Client: The target is a phage protein: MAKLKRNIIQLVEDPKANEIKLQTYLTPHFISFEIVYEAMDLIDDIEDENSTMKPREIADRLMDMVVKIYDNQFAVKDLKERMHAPDGMNALREQVVFITQGQQTEETRNFIQNMK
My starting antibody Fv, numbered sequentially along each chain, is: VH: EVQLQESGPSLVKPSQTLSLTCSVTGDSIKFHAWSWIRKFPGNKLEYMGYITNGGRTNYHPSLKSRISITRDTSKNQYYLQLNSVTTEDTATYYCASFRPEVWGAGTTVTVSS VL: DIVLTQSPATLSVTPGDSVSLSCRASQSVSSLLHWYQQKSHESPRLLIKYASSRVSGIPSRFSGSGSGTDFTLSINSVETEDFGMYFCQQYYGRPLTFGGGTKLEIK

Backbone model:
């Protein structure tokens, strides 16, 4: 079996702590094609010109999809409370695009290559 | 089509361990997360916990000292163990998909002397 | 734990009536809420996901609305097969939790 590409997401460990520390999560070694098809369907729904999906619904769907991609290691509440960045929606969209198209950021590739 | 079936004893004595098996057909359990849920007399539902695709578990805080969820991917089964039961553990037990979207038939377990 | 409070506990109606069932969350769950139906001697059946998205095969007389803390399941023109228990369930935060249920019964 070929080694599958993995991605990472980092969340603030305790958003109320005085010191900011990050907890890193990795996608599992296997992501089923069922999950991949769900992600593709979500991207299609978001990009459908005839869609009536509201921005908040899109955000909720993206967050829930990221939880599924990360094998339920955290919940949507964790994403909302522990994501650090003004571009959180872009980060979530990148997570979904990764499993549909296999794209990784340079930072993600370097992090994974340095893990032991 | 995914189908789930619970099996195990219908009567367990207080202080014993309740052990249930969920047999899954129509899909491989190793690629998904699976849960145990119970329904008490009086129609109250409790999400007991789940086991992830990677084999990690998450349990309801009130149960985590005495619950164990495990799996055997070669048999396509996953299991519930609940230690030190009392009459308050009397319920109908369901295995289910994670959220859940698919439920087993349910098995009623009575804890009584 | 996120507490889901359903009201009323029991709703007695005549077939053909239209009803609304309430589910209130102790904190925001966004739109991450399921509605289930459970008839006597059956397993729960998923009706609505994401608060308002009807599952394939569920009759159009069922609809869900709301987000945040206040949610409603509506049944337009109740049919005899609709009597039973209805539960809401959140998957926004862990542990996942259910509401106490509403029993829909014939008047």
């Amino acid at each position: 079996m070929a080694k599958l590409k993995r991605n990472i997401i980092q969340l603030v460990e305790d958003p109320k702590a005085n010191e900011i520390k990050l907890q890193t999560y990795l996608t599992p070694h296997f992501i089923s094609f069922e999950i991949v098809y769900e992600a593709m369907d979500l991207i299609d729904d978001i990009e459908d010109e005839n869609s009536t999906m509201k921005p908040r619904e899109i955000a909720d769907r993206l967050m829930d999809m990221v939880v599924k991609i990360y094998d339920n290691q955290f919940a949507v509440k964790d994403l909302k409370e522990r994501m650090h960045a003004p571009d959180g929606m872009n980060a979530l969209r990148e997570q979904v695009v990764f499993i549909t198209q296999g794209q990784q950021t340079e930072e993600t590739r370097n992090f994974i290559q340095n893990m032991k | 089509e995914v189908q789930l079936q619970e099996s195990g004893p219908s009567l367990v004595k207080p202080s014993q361990t309740l052990s249930l098996t969920c047999s899954v057909t129509g899909d491989s359990i190793k690629f998904h997360a699976w849960s145990w849920i119970r329904k008490f007399p009086g129609n109250k539902l409790e999400y007991m916990g789940y086991i992830t695709n990677g084999g990690r578990t998450n349990y309801h805080p009130s149960l985590k000292s005495r619950i164990s969820i495990t799996r055997d991917t070669s048999k396509n089964q996953y299991y519930l163990q609940l230690n030190s039961v009392t009459t308050e553990d009397t319920a109908t037990y369901y295995c289910a998909s994670f959220r859940p979207e698919v439920w087993g038939a349910g098995t009623t377990v009575t804890v009584s002397s | 734990d996120i507490v889901l409070t359903q009201s009323p506990a029991t709703l007695s109606v005549t077939p053909g009536d239209s009803v609304s069932l309430s589910c209130r969350a102790s904190q925001s769950v966004s739109s991450l809420l399921h509605w289930y139906q459970q008839k006597s001697h059956e397993s729960p059946r998923l009706l609505i996901k994401y608060a308002s998205s009807r599952v394939s095969g569920i009759p159009s007389r069922f609809s869900g609305s709301g987000s945040g803390t206040d949610f409603t399941l509506s049944i337009n023109s109740v049919e005899t097969e609709d009597f039973g228990m209805y539960f809401c369930q959140q998957y926004y935060g862990r542990p996942l939790t259910f509401g106490g249920g509403t029993k829909l019964e014939i008047k």

Consultant: Every structure and binding effect here is a prediction, plausible but unmeasured.

Client: Does HC D27E+T52S+F98L with LC Y91Q make a better or worse predicted binder? HC D27 sits near the target's like-charged E34, HC T52 hydrogen-bonds to its D71, and HC F98 and LC Y91 rest against its N72 and D64.

Consultant: Far worse, the prediction says. No reliable pose emerges. Trimming three contacting side chains may loosen the fit, but no single swap can be blamed.

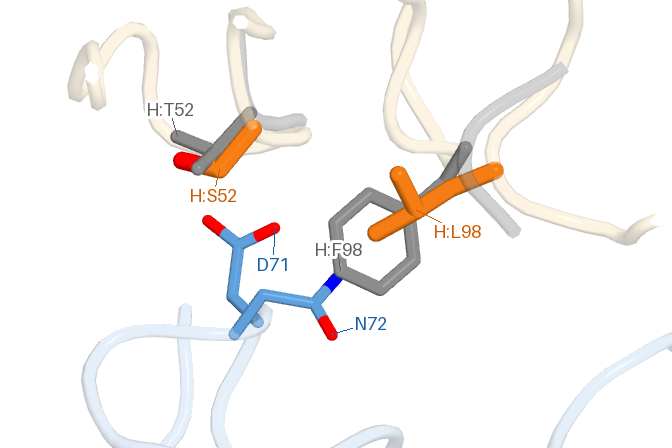
HC T52S+F98L overlaid on the reference pose by target D71 and N72, with old side chains gray, new ones orange and target residues blue. Each close-up shows one of several predicted models, with close polar atoms joined by dashes; the discussion ignores those that don't recur across predictions.

Client: Is HC D27Q+G54T with LC S30G+S31P predicted to be a stronger or weaker binder? Besides HC D27 near target E34, HC G54, LC S30 and LC S31 hydrogen-bond to target D71, K80 and D60, respectively.

Consultant: Weaker, as modelled. HC T54 keeps a bond to D71, but both LC serines' bonds go, as does HC N53's to the target's F30 backbone. Those losses probably outweigh any relief from removing the charge near E34.

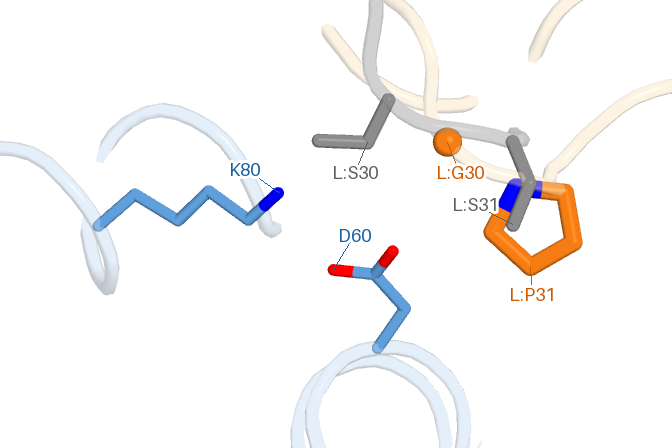
LC S30G+S31P beside target D60 and K80.

Client: Is HC D27Y with LC S31I+L32G+R94N an improvement? Beyond the contacts mentioned, LC L32 lies against target D64 and V76, and LC R94 forms a salt bridge with target D78.

Consultant: No, a large predicted step backward, with no dependable pose. Glycine offers no side chain and asparagine no charge, which may explain it.

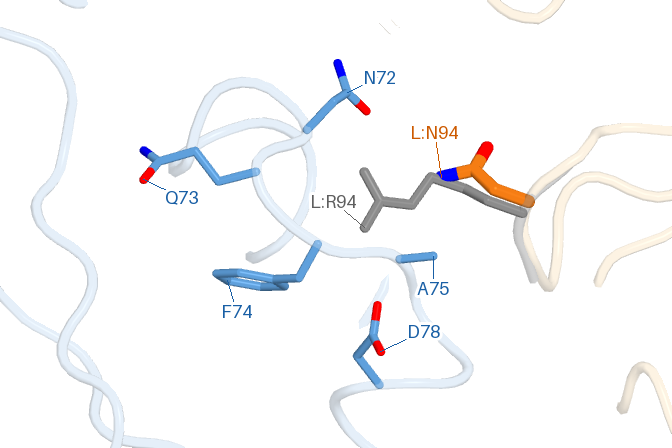
LC R94N with target Q73, A75 and D78.

Client: Would ordering HC R99S give me a better predicted binder? That CDR-H3 arginine pairs with target D64 but sits near target K68, another positive charge.

Consultant: No, expect a much worse one. This swap alone leaves the placement uncertain, suggesting that the salt bridge matters more than the repulsion.

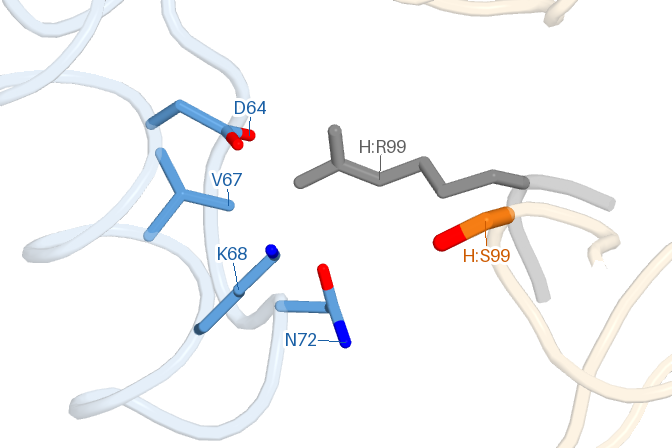
HC R99S near target D64 and K68.

Client: Is HC F98Y with LC Y50N+Y92F+G93V better or worse? HC F98 contacts target N72, and LC Y50 meets target R61 and D64. LC Y92 lies along target V76, K77 and K80, and LC G93 borders target A75 and K77.

Consultant: Computed to be far worse, without a trustworthy pose. Losing LC Y50's ring and crowding the glycine position are both plausible causes.

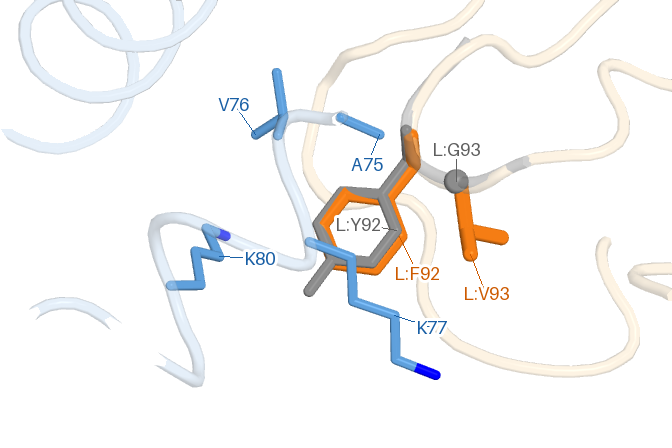
LC Y92F+G93V by target A75, V76, K77 and K80.

Client: Is predicted binding stronger or weaker with HC Y50L+R56K+F98Q and LC Y92D? HC Y50 bonds to the target's N72 backbone, HC R56 pairs with target D71, and the other two rings sit as before.

Consultant: Much weaker in the prediction, and no pose is convincing. Three aromatic rings go together, and an aspartate near the target's lysines apparently cannot compensate.

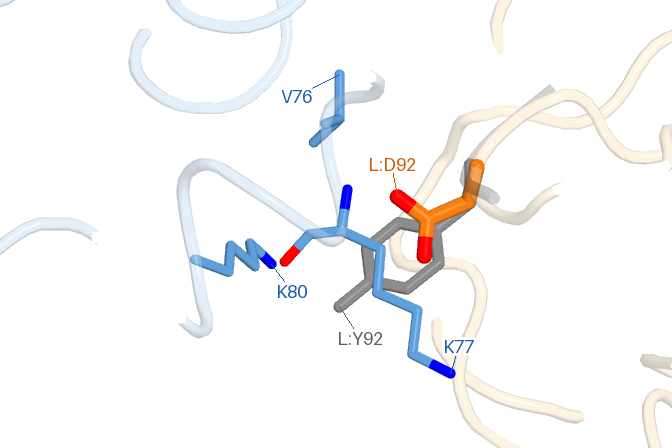
LC Y92D overlaid on the reference pose by target V76, K77 and K80.

Client: Does HC D27N+F98A with LC Y50V+Y92F improve on the reference? These face target E34, N72, D64 and K77, respectively.

Consultant: No, it is predicted to fall far behind, with its placement unresolved. Shrinking two rings to alanine and valine could leave gaps.

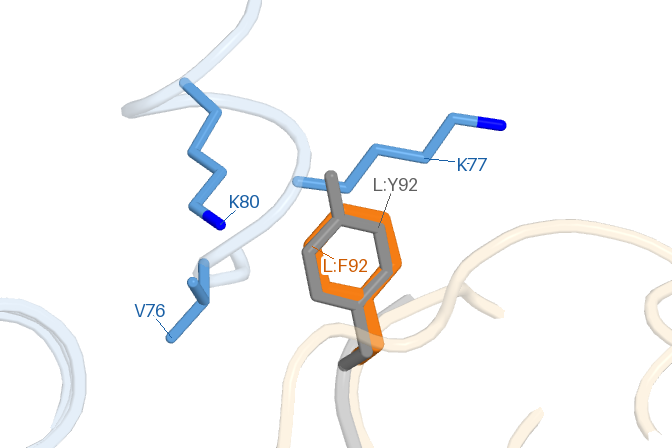
LC Y92F overlaid on the reference pose beside target V76, K77 and K80.

Client: Would ordering HC T52I+N53K with LC S30L+L32F be expected to get me a better binder? Both HC residues hydrogen-bond to target D71, LC S30 bonds to target K80, and LC L32 touches target D64 and V76.

Consultant: Yes, a better predicted binder, which becomes the reference. HC I52 and K53 lie against D71, with K53 keeping the backbone bond. LC L30 leans on K80, and LC F32 also reaches target D60, whose hydrogen bonding passes from LC S31 to LC Y50. Larger side chains may fill the interface better, though the credit is shared.

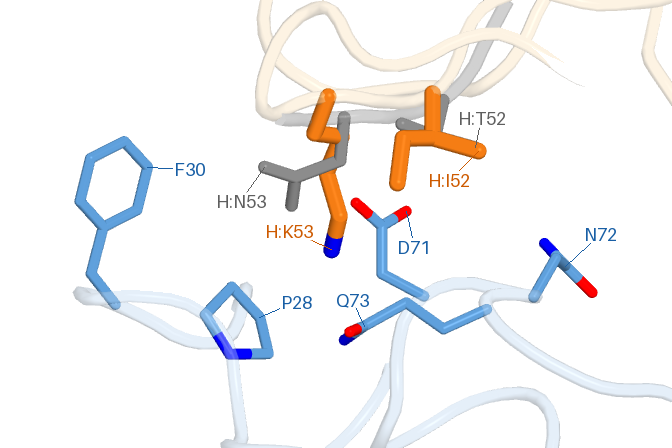
HC T52I+N53K near target F30, D71 and N72.

Client: Better or worse with HC I52V and LC F32Y+Y91G+R94H? HC I52 and LC F32 sit as just described, LC Y91 grazes target D64, and LC R94 holds target Q73, A75 and D78.

Consultant: Far worse, as computed, with no credible pose. Histidine is shorter than arginine and mostly neutral, so losing the D78 salt bridge is one suspect.

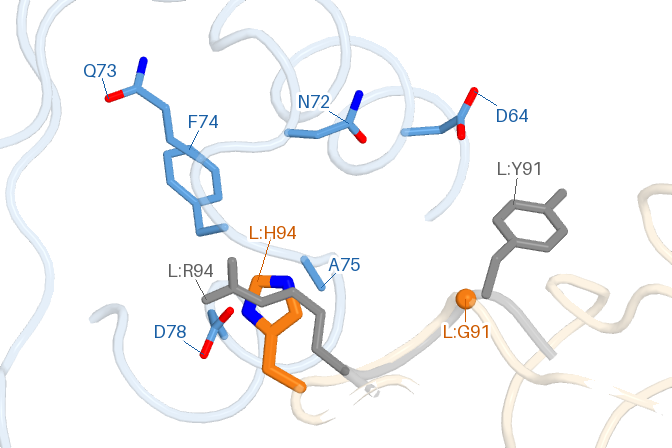
LC Y91G+R94H with target D64, Q73 and D78.

Client: Would you expect HC G54S to be stronger or weaker? The glycine now only brushes target D71.

Consultant: Neither; predicted binding is comparable, so the reference stays. Serine also just brushes D71, apparently adding little.

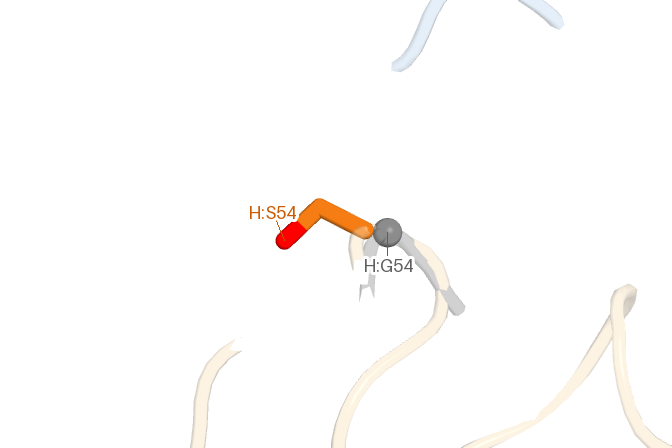
HC G54S, with no target residue close enough to draw.

Client: Is HC F31L+G54P+F98L with LC Y50F an improvement? The HC phenylalanines rest on target F30 and N72, HC G54 skirts target D71, and LC Y50 bonds to target D60.

Consultant: No, a large step backward in the model. The pose shifts, HC L31 leaves F30, and HC L98 scarcely reaches N72. LC F50 touches target D60 and R61 without hydrogen bonding, and HC Y50 and K53 lose their bonds to the target's D71–N72 loop. Proline may distort CDR-H2, though the smaller leucines could also contribute.

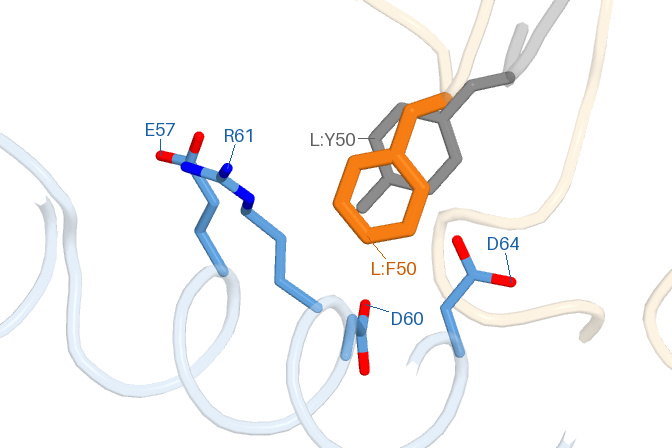
LC Y50F near target D60, R61 and D64.

Client: Should I order HC I52R+K53P+R99P with LC Y50I for better predicted binding? HC I52 and K53 contact target D71, HC R99 pairs with target D64, and LC Y50 bonds to target D60.

Consultant: No, expect far worse binding, with no settled pose. Proline has neither a backbone NH nor a charge, so it probably disrupts both the D71 and D64 contacts.

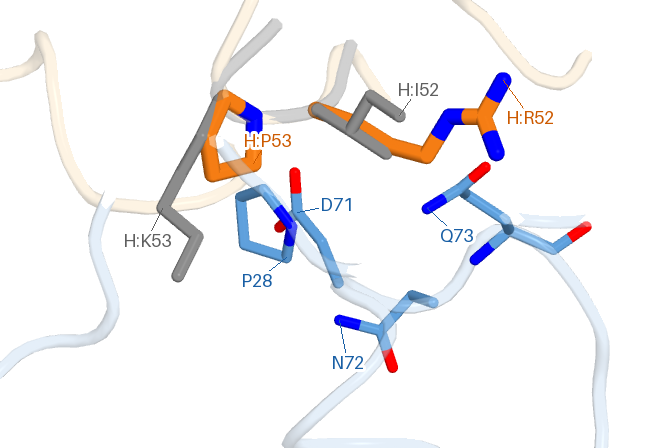
HC I52R+K53P overlaid on the reference pose near target D71, N72 and Q73.

Client: Does HC A33D make it better or worse? This CDR-H1 alanine hardly reaches target N72.

Consultant: Better, by prediction, and it is carried forward. Aspartate hydrogen-bonds to N72, and HC K53 gains a salt bridge with target D71. These seem to outweigh placing a like charge near D71 and loosening the HC I52 and LC Y50 contacts.

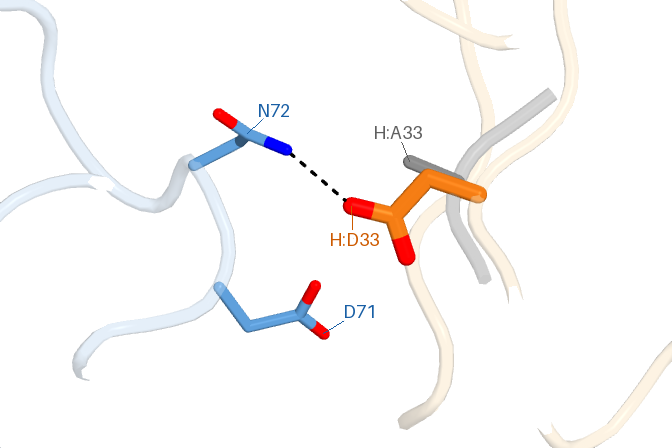
HC A33D beside target D71 and N72.

Client: Is modelled binding stronger or weaker with HC D33H+I52D and LC Y50V+G93P? HC D33 bonds to target N72, while the others lightly touch target D71, D60 and K77, respectively.

Consultant: Much weaker, as modelled, and the pose is unreliable. The mutant gives up the helpful aspartate and puts another near D71, perhaps without a bond to offset the repulsion.

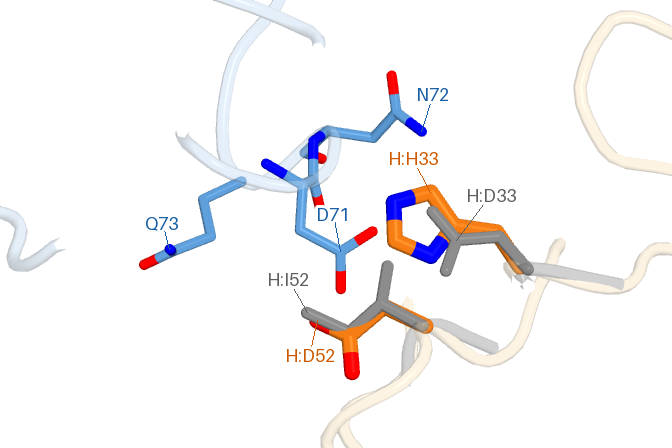
HC D33H+I52D overlaid on the reference pose by target D71, N72 and Q73.

Client: Is HC K30T+G54S+R56I with LC L96F an improvement? HC R56 bonds to target Q73, HC G54 brushes target D71, and the other two make no lasting contact.

Consultant: Yes, a predicted improvement, and the new reference. HC T30 and I56 make no consistent contact, HC S54 still brushes D71, and LC F96 just reaches target A75. The contacts don't explain the gain.

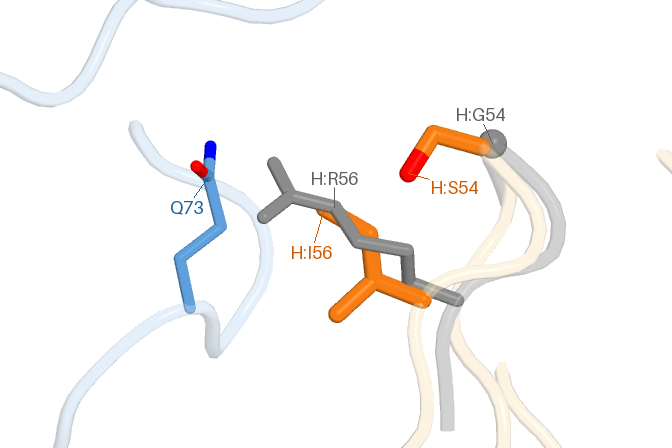
HC G54S+R56I near target Q73.

Client: Would ordering LC F32L+Y92W+G93F+F96L give me a better predicted binder? LC F32 covers target D60, D64 and V76, LC Y92 makes backbone bonds to target V76 and K77, and the other two graze target A75.

Consultant: No, a far worse one in the prediction. LC L32 loses D60 and LC L96 loses A75. LC W92 keeps its backbone bond only to K77, which LC F93 now leans on. HC Y50 and LC R94 also lose bonds to the target's backbone, so added bulk may unseat CDR-L3.

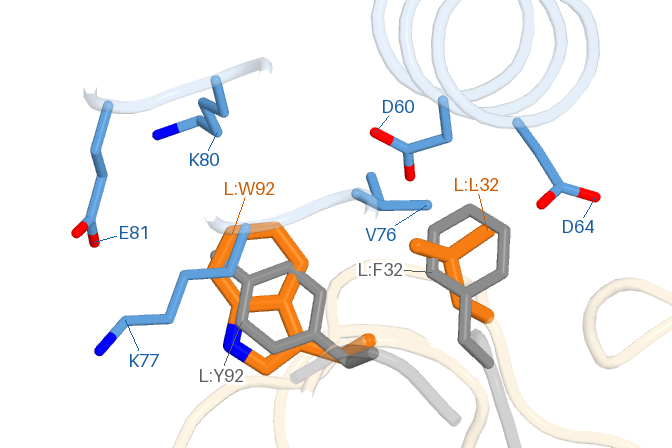
LC F32L+Y92W with target D60, D64, V76, K77 and K80.

Client: Is HC F98Y better or worse? The phenylalanine rests against target N72.

Consultant: Neither; it is computed to be comparable and is not kept. Tyrosine retains the contact and adds a hydrogen bond to N72, suggesting that the ring matters more than the hydroxyl.

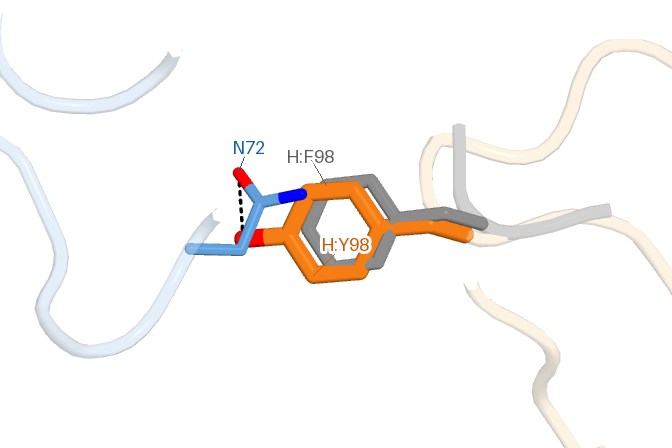
HC F98Y beside target N72.

Client: Which design is best overall?

Consultant: The one carrying HC K30T+A33D+T52I+N53K+G54S+R56I and LC S30L+L32F+L96F, predicted to bind far better than the start: VH: EVQLQESGPSLVKPSQTLSLTCSVTGDSITFHDWSWIRKFPGNKLEYMGYIIKSGITNYHPSLKSRISITRDTSKNQYYLQLNSVTTEDTATYYCASFRPEVWGAGTTVTVSS VL: DIVLTQSPATLSVTPGDSVSLSCRASQSVLSFLHWYQQKSHESPRLLIKYASSRVSGIPSRFSGSGSGTDFTLSINSVETEDFGMYFCQQYYGRPFTFGGGTKLEIK

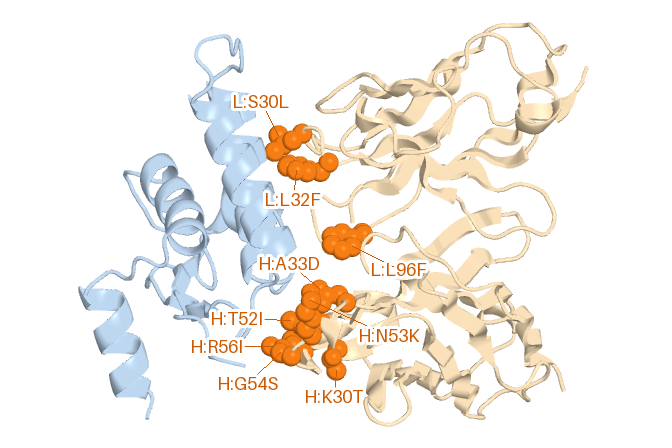
The final complex, with the target pale blue, the binder pale orange and changed side chains as orange spheres.

Client: What does this target want from a binder?

Consultant: The predictions favor a polar grip on its D71–A75 loop: aspartate at HC 33 and tyrosine at HC 50 bonding to N72, lysine at HC 53 pairing with D71, and an aromatic ring at HC 98. On the target's neighboring helices, they favor hydrophobic bulk from LC L30 and F32, LC Y92's backbone bonds to V76 and K77, and LC R94's positive charge against D78.

They also favor keeping HC R99, whose replacement alone is very costly in the starting design, although its D64 salt bridge is not among the final design's firm contacts. HC 54 accepts glycine or serine. Mutants that shrink contacting rings, put proline in the binding loops or replace LC G93 fare poorly, but those swaps always come in groups, so each warning is tentative.